Mutating a minibinder against MraZ

The target is the transcriptional regulator MraZ from Herpetosiphon.

Target sequence: MFLGEYEHTVDEKGRLAIPAKFRAGLAEGLVLTRGFDQNLLLYPMPVWRELAARINALPITQPSARNLRRLMFAGASDLGLDKQGRIVLPPNLRQYATITNQAVVTGMDSFIEIWSAERWQTVLDSFADEAPALAEHVSAFGI

Starting binder sequence: GDDEPPEVFLAVVDILLEMGMPRAVPELYEELKDEFPPSSEARTKEAVLARLAAFYARRARRTGSERSRRLAELYSEAAERVRAAQ

In silico complex, binder last:
């Protein structure tokens, strides 16, 4: 169970401290992958294995299953915490999320999100009442 | 033709939501919406909208997010309109 948000520095080697509260949940390893919002998603290894098994059971002949496999496995890195509770962000993922020297690590119950501090602020600012932006969420459904 | 079974698509949606990728769902739906059998199209749309509504309702309860609450309401109302049009 991962709750809360924490802003931490990323050092010149790309190391990011994971909040101490989150470290026990990552003791068996973790997988870091691209999120959909130019962020990163971090999964405990047991959670990742279950998701991967479900994805791999889907028929690869179907376009939706192929798209999901690409999204989940492309760019994914299995990692571990070092002795100080840090991970090394792979350069490709750091570039994708535009993470330089500050990141926000936020709990999403069963997994963790990692954002650049700048992009996270944009997310917070977009919580303002924006009826047109909300309407875009249903436009794909013809509503 | 009839190339995307609704059950596979909905399983993919469930996985995307569990992965924390709710915004990938509308994009995938848009890409594949013409691939569903006509007889299942409305039911599939309703099922996707209901899943999104539930996802955002759970996020709103967990986080207190007003935006998530409004999205949950938006998707719930959209699902109801699709059902009512049947």

Every structure and every effect on binding described here comes from a model that predicts complexes and scores their interfaces; nothing is measured.

1. E30V/L71I is predicted to be neutral, and the starting design remains the running best. On binder helix 2, valine rests against target Ala140 as glutamate did. On helix 4, isoleucine takes over leucine's contacts with target Leu134 and His137. Both new side chains keep the old partners, which may explain why little changes.

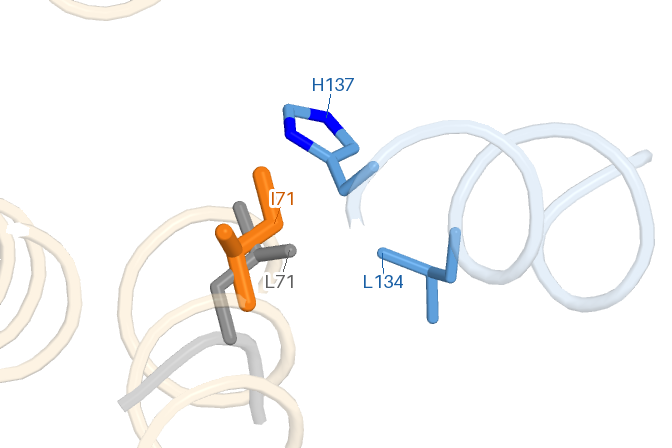
L71I beside target Leu134 and His137, with the old side chain gray, the new one orange and target residues blue. Each close-up shows one of several predicted models, with close polar atoms joined by dashes; only those that persist from model to model count as bonds in the text.

2. With A24I/E30F/L52K, the modelled interface deteriorates sharply. The original binder residues touch target Phe36, Ala140 and Phe141, respectively, but the variant cannot be placed reliably, so its contacts are unknown. Isoleucine may crowd a space suited to alanine, and lysine brings charge to a hydrophobic contact on helix 3, although none of the three mutations can be singled out.

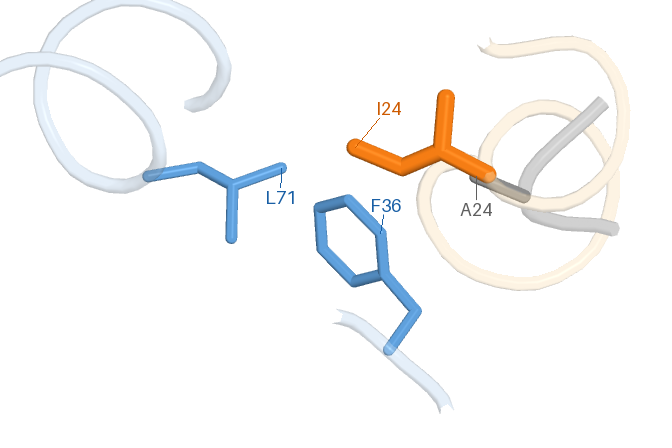
A24I with target Phe36 and Leu71.

3. L32H/L74Y leaves computed binding about the same and is not kept. Histidine on binder helix 2 retains the contact with target Ser64, reaches Pro63 and hydrogen-bonds to Asn67. Tyrosine on helix 4 meets target Leu134 and Val138, as leucine did. Losses elsewhere, including binder Ala78 against target Ile143, may offset the additions.

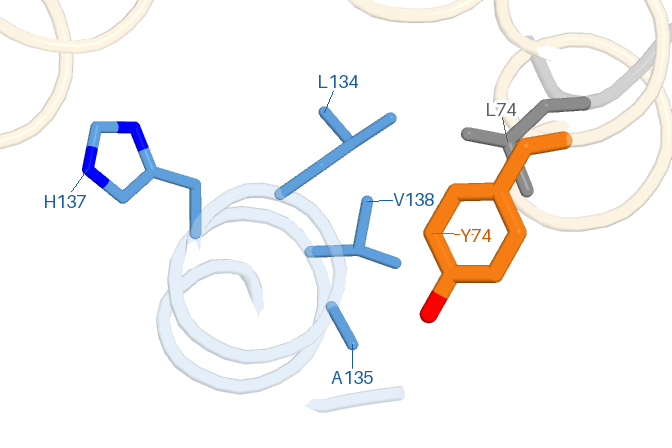
L74Y near target Leu134, His137 and Val138.

4. R62I/L74V is superior by the score and becomes the running best. On binder helix 3, Arg62 lay against target Met108, whereas isoleucine only grazes target Leu3 and Asp109. Binder Val74 keeps target Leu134 but gives up Val138. The benefit may be indirect, since binder Arg58 gains a salt bridge to target Asp109 and binder Thr63 now meets Met108. The two mutations' shares cannot be separated.

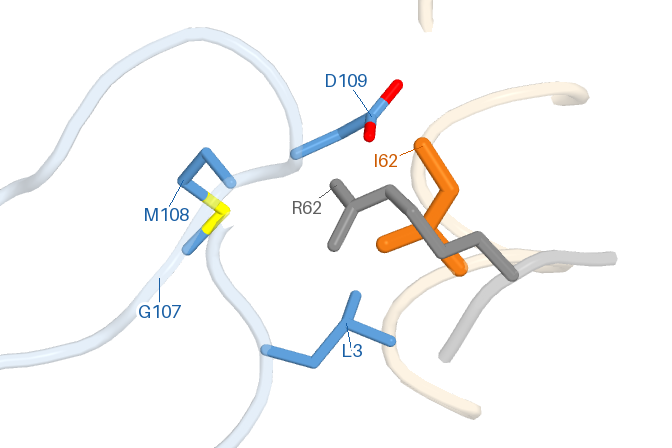
R62I among target Leu3, Met108 and Asp109.

5. Computed binding goes down with R23Y/E30Y. On binder helix 2, Tyr23 lies against target Phe36, Asp37 and His137 but cannot form arginine's salt bridge to Asp37. Binder Tyr30 simply retains target Ala140, while binder Ala78 leaves target Ile143. The lost contacts or the bulk of either ring could be responsible.

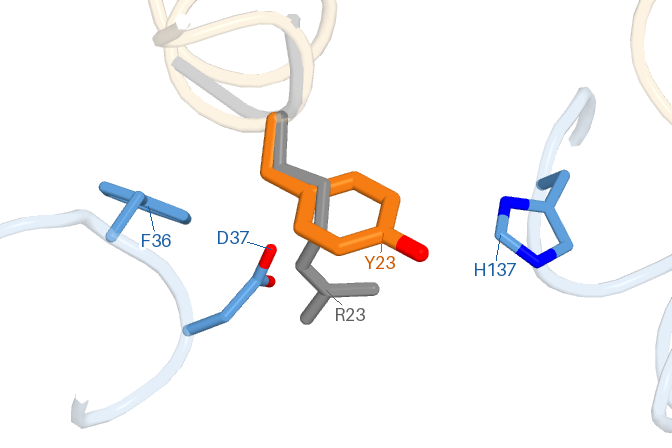
R23Y beside target Phe36, Asp37 and His137.

6. I15L/E31D is level by the score, so the running best stands. Leucine on binder helix 1 fits against the same target residues as isoleucine: Arg54, Ile55 and Leu68. Aspartate on helix 2, one carbon shorter than glutamate, loses the hydrogen bond to target Asn67, suggesting that this bond contributes little.

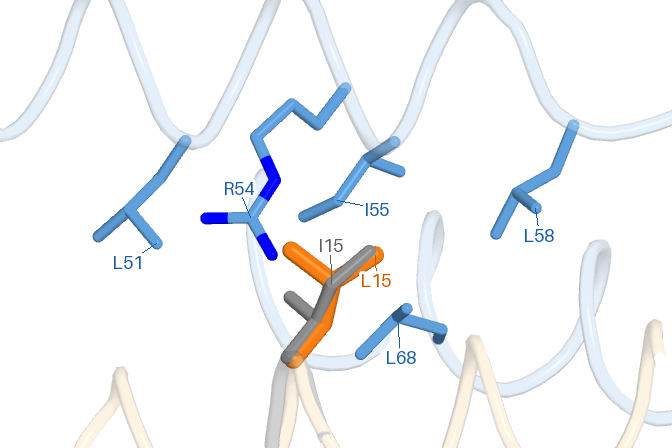
I15L with target Arg54, Ile55 and Leu68.

7. E4P/R23E is predicted to be neutral and is set aside. Proline near the start of binder helix 1 removes a hydrogen bond to target Ser64. Binder Glu23 still leans on target Phe36, but puts a negative charge near Asp37, arginine's former partner. Tolerance of this reversal argues that the salt bridge is dispensable and that its loss alone does not explain variant 5.

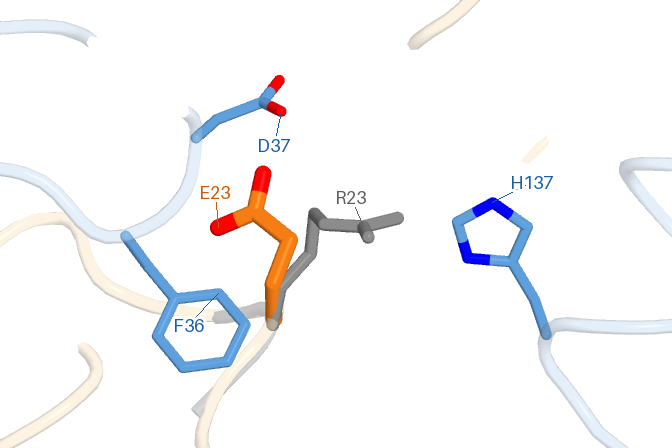
R23E near target Phe36 and Asp37.

8. M19L/Y29F/R67S is inferior by the score. On binder helix 1, Leu19 keeps the backbone hydrogen bond to target Tyr43 and the contact with Leu51, but packs against Tyr43 in place of Met72. Binder Phe29 stays on target Phe141. Serine on helix 4 loses arginine's hydrogen bond to target His137 and only brushes Phe127 and Glu130. Either loss might matter, and neither is isolated.

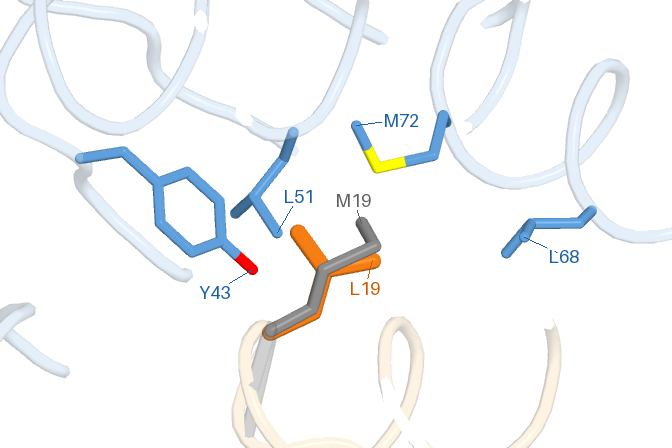
M19L among target Tyr43, Leu51 and Met72.

9. M21E/E30A is predicted to be deleterious. Binder Met21, in the loop after helix 1, nestles against target Leu41 and Leu71. Glutamate keeps the first and hydrogen-bonds to the backbone of target Phe36, while binder Ala24 loses its contact with that residue. Binder Ala30 scarcely reaches target Ala140. A plausible cause is that one hydrogen bond cannot repay the cost of placing a charge among leucines.

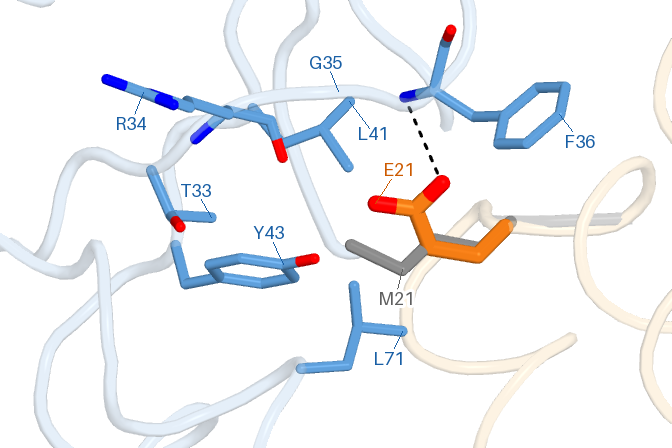
M21E with target Phe36, Leu41 and Leu71.

10. The modelled interface holds steady with L32G/K33N/E66I, which is not carried forward. On binder helix 2, glycine gives up target Ser64, and asparagine loses a faint contact with target Ala140. Isoleucine on helix 4 settles against target Phe127, which glutamate only skimmed. Binder Glu35 also gains hydrogen bonds to target Ser64, so gains and losses may cancel.

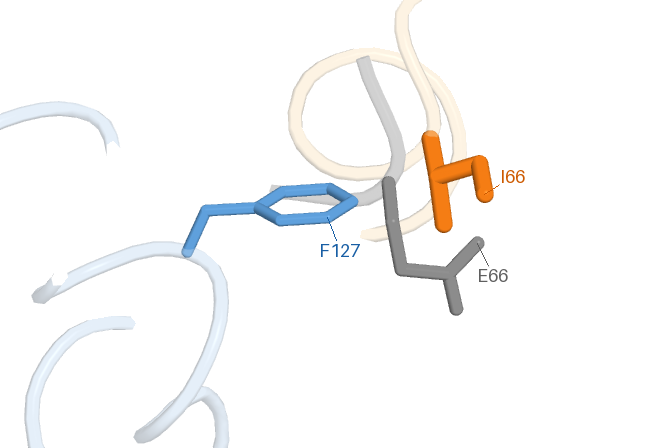
E66I beside target Phe127.

11. With V12W/Y75S, computed binding goes down. On binder helix 1, valine touched target Ser64 and Leu68; tryptophan spreads across Leu58, Ala65, Leu68 and Arg69. Its bulk may displace its neighbours, since binder Val8, Ile15 and Met21 all lose contacts. On helix 4, serine hydrogen-bonds to target His137 but lacks tyrosine's packing against His137 and Val138. Either mutation could account for the decline.

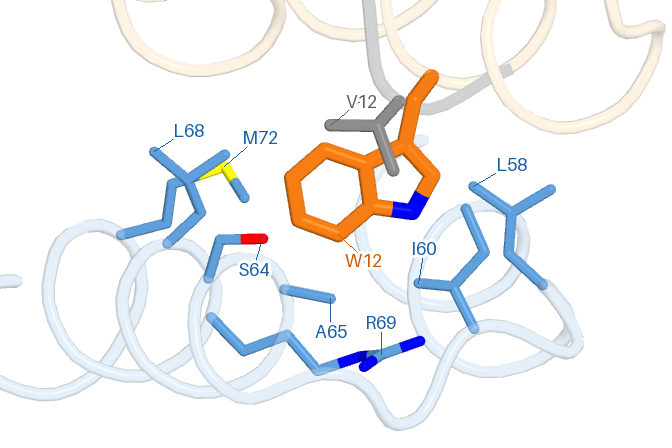
V12W among target Leu58, Ala65, Leu68 and Arg69.

12. I15L/M19L/M21L is predicted to be neutral, leaving the running best in place. Binder Leu15 keeps its position's partners and adds target Leu58. Binder Leu19 this time retains target Met72, and binder Leu21 holds target Leu41 while exchanging Leu71 for Gly35 and Phe36. This hydrophobic patch seems to accept nonpolar side chains of similar size, so M19L need not be the cause in variant 8.

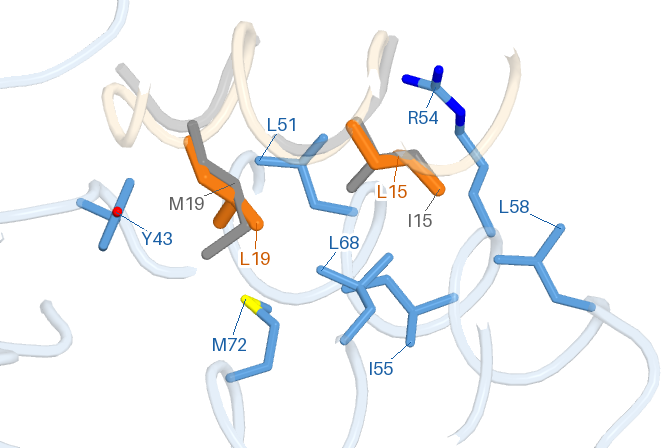
M19L and I15L with target Tyr43, Leu51, Ile55, Leu68 and Met72.

13. E30G/L71A/Y75F makes no clear difference to computed binding and is dropped. Glycine lets go of target Ala140, and alanine keeps target Leu134 but not His137. Phenylalanine lacks the hydroxyl with which binder Tyr75 bonded to the backbone of target His137, yet its ring lies on Leu134 and Val138. Set beside the serine of variant 11, this hints that the ring matters more than the hydroxyl.

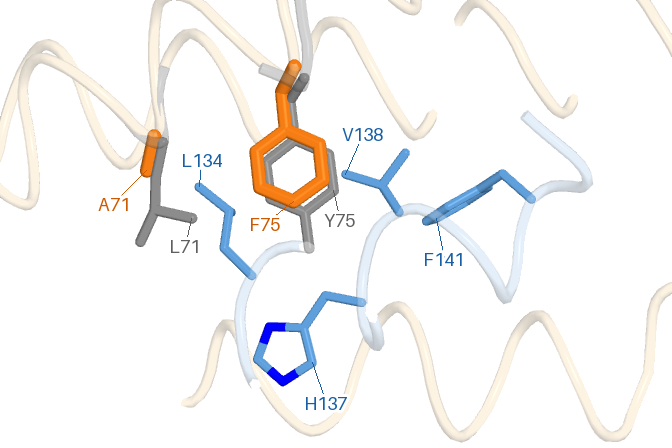
Y75F and L71A near target Leu134, His137 and Val138.

14. E4R/M19E is far inferior by the score. Binder Arg4 loses the hydrogen bond to target Ser64, a loss tolerated in variant 7. Binder Glu19 still touches target Leu51 and forms a salt bridge with Arg54, but abandons Met72 and the hydrogen bond to Tyr43. Binder Ile15, Met21 and Arg58 also lose contacts. The likeliest reading is that charge in this hydrophobic patch unsettles the wider interface.

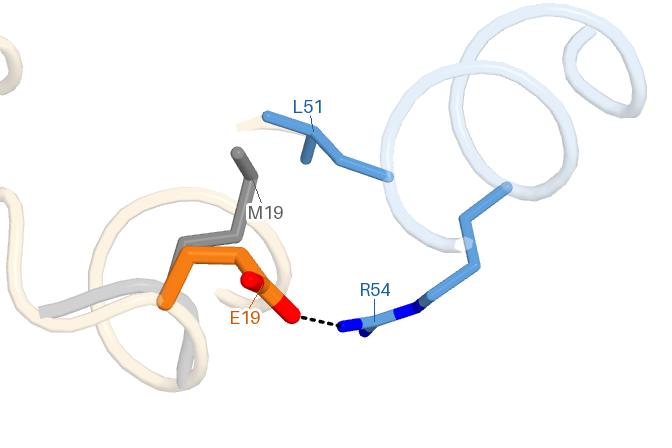
M19E with target Leu51 and Arg54, the old binder overlaid on the new pose.

15. The modelled interface improves with P6V/I15L/R67L, the new running best. Binder position 6 has no lasting target contact before or after, and Leu15 keeps isoleucine's partners. On helix 4, Leu67 trades a hydrogen bond to target His137 for nonpolar packing against Ala133 and Leu134. Binder Phe9 now meets target Ser64, and binder Arg23 pairs with target Glu136. Because I15L appears in two neutral variants, the other mutations are the likelier contributors.

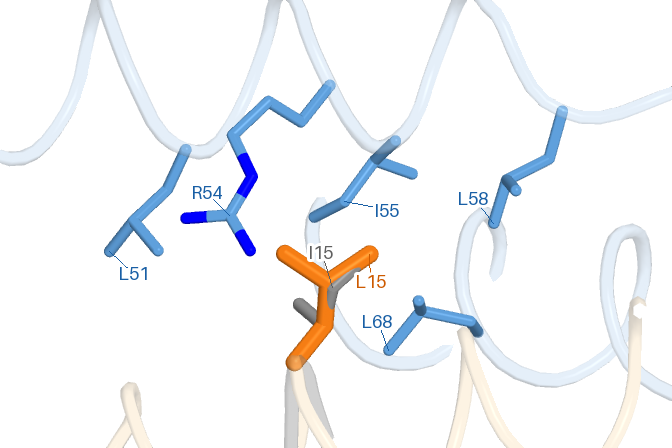
I15L among target Arg54, Ile55, Leu58 and Leu68.

16. M21F/Y75F is predicted to be deleterious. In the binder loop, Phe21 retains target Leu41 and Leu71 but loses Phe36. Binder Phe75 stays against target Val138 and Phe141 without the hydrogen bond to His137. Since Y75F is tolerated in variant 13, suspicion falls on position 21, where a rigid ring may fit less well than methionine or leucine, though the backgrounds differ.

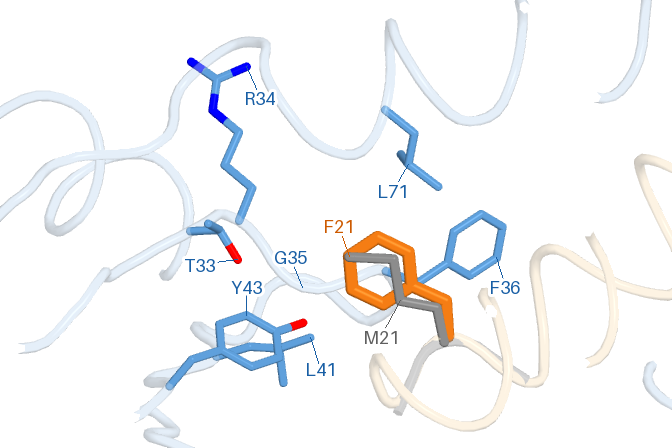
M21F beside target Phe36, Leu41 and Leu71.

17. With E4F/F9T, the modelled interface deteriorates. On binder helix 1, Phe4 rests on target Pro59 and Gln62, which glutamate hardly reached, while the smaller Thr9 nearly loses target Ser64. Farther away, binder Arg23, Leu28 and Leu67 part from target Glu136, Asn67 and Leu134, respectively. The new packing apparently fails to offset these scattered losses.

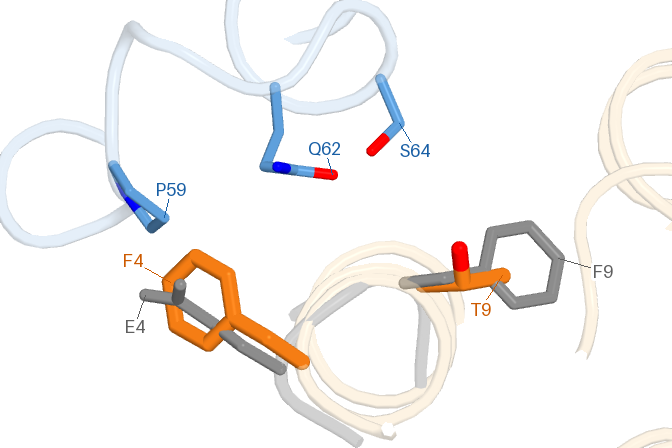
E4F and F9T with target Pro59, Gln62 and Ser64.

18. Computed binding goes up with E35D/F55G, and both mutations are kept. On binder helix 2, Glu35 only grazed target Pro63, and aspartate makes no persistent contact. Position 55 on helix 3 has no stable target partner as either phenylalanine or glycine. The contacts do not explain this gain.

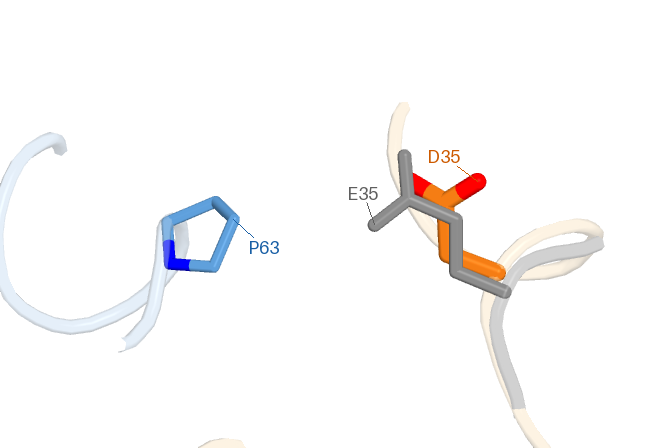
E35D near target Pro63.

Variant 18 is the overall best, carrying P6V/I15L/E35D/F55G/R62I/R67L/L74V. It is far superior to the starting design by the score, and its interface is predicted with confidence.

Final binder sequence: GDDEPVEVFLAVVDLLLEMGMPRAVPELYEELKDDFPPSSEARTKEAVLARLAAGYARRARITGSELSRRLAEVYSEAAERVRAAQ

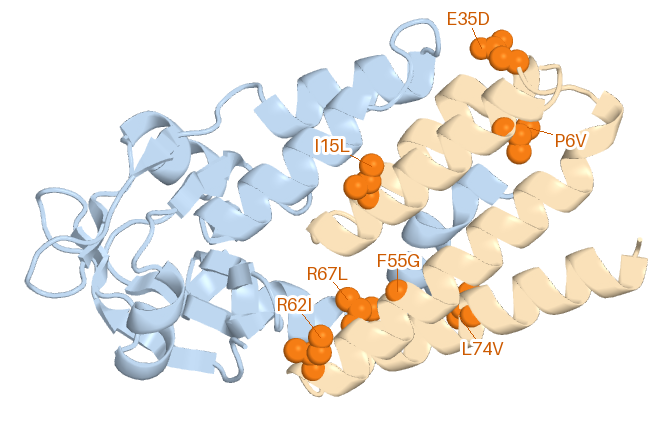
The final complex, with the target pale blue, the binder pale orange and side chains that differ from the start as orange spheres.

Against MraZ, the predictions favor a binder with closely fitting hydrophobic side chains, although every variant combines mutations and preferences at single positions remain inferences. Binder positions 12, 15 and 19 cover target Leu51, Ile55, Leu68 and Met72, while position 21 meets target Phe36, Leu41 and Leu71. The favored choices are valine at 12, leucine or isoleucine at 15, and methionine, or possibly leucine, at 19 and 21.

Binder Ala24 sits on target Phe36, and binder Tyr29, Val48, Leu49 and Leu52 gather around target Phe141, suggesting a small residue at the first site and nonpolar packing at the second. An aromatic ring at binder position 75 appears to suit target Val138. The predictions also favor the combinations that bring aliphatic residues to binder positions 62, 67 and 74, and in the final model binder Arg58 and Arg59 pair with target Asp109 and Glu113. The polar contacts of binder positions 4, 23 and 31 seem individually dispensable.

The predictions disfavor variants that put charge at binder positions 19, 21 or 52, add bulk at 12, 21 or 24, place rings at 23 and 30, or strip the ring from 9 or 75. A new hydrogen bond or salt bridge does not appear to compensate for disturbed hydrophobic packing.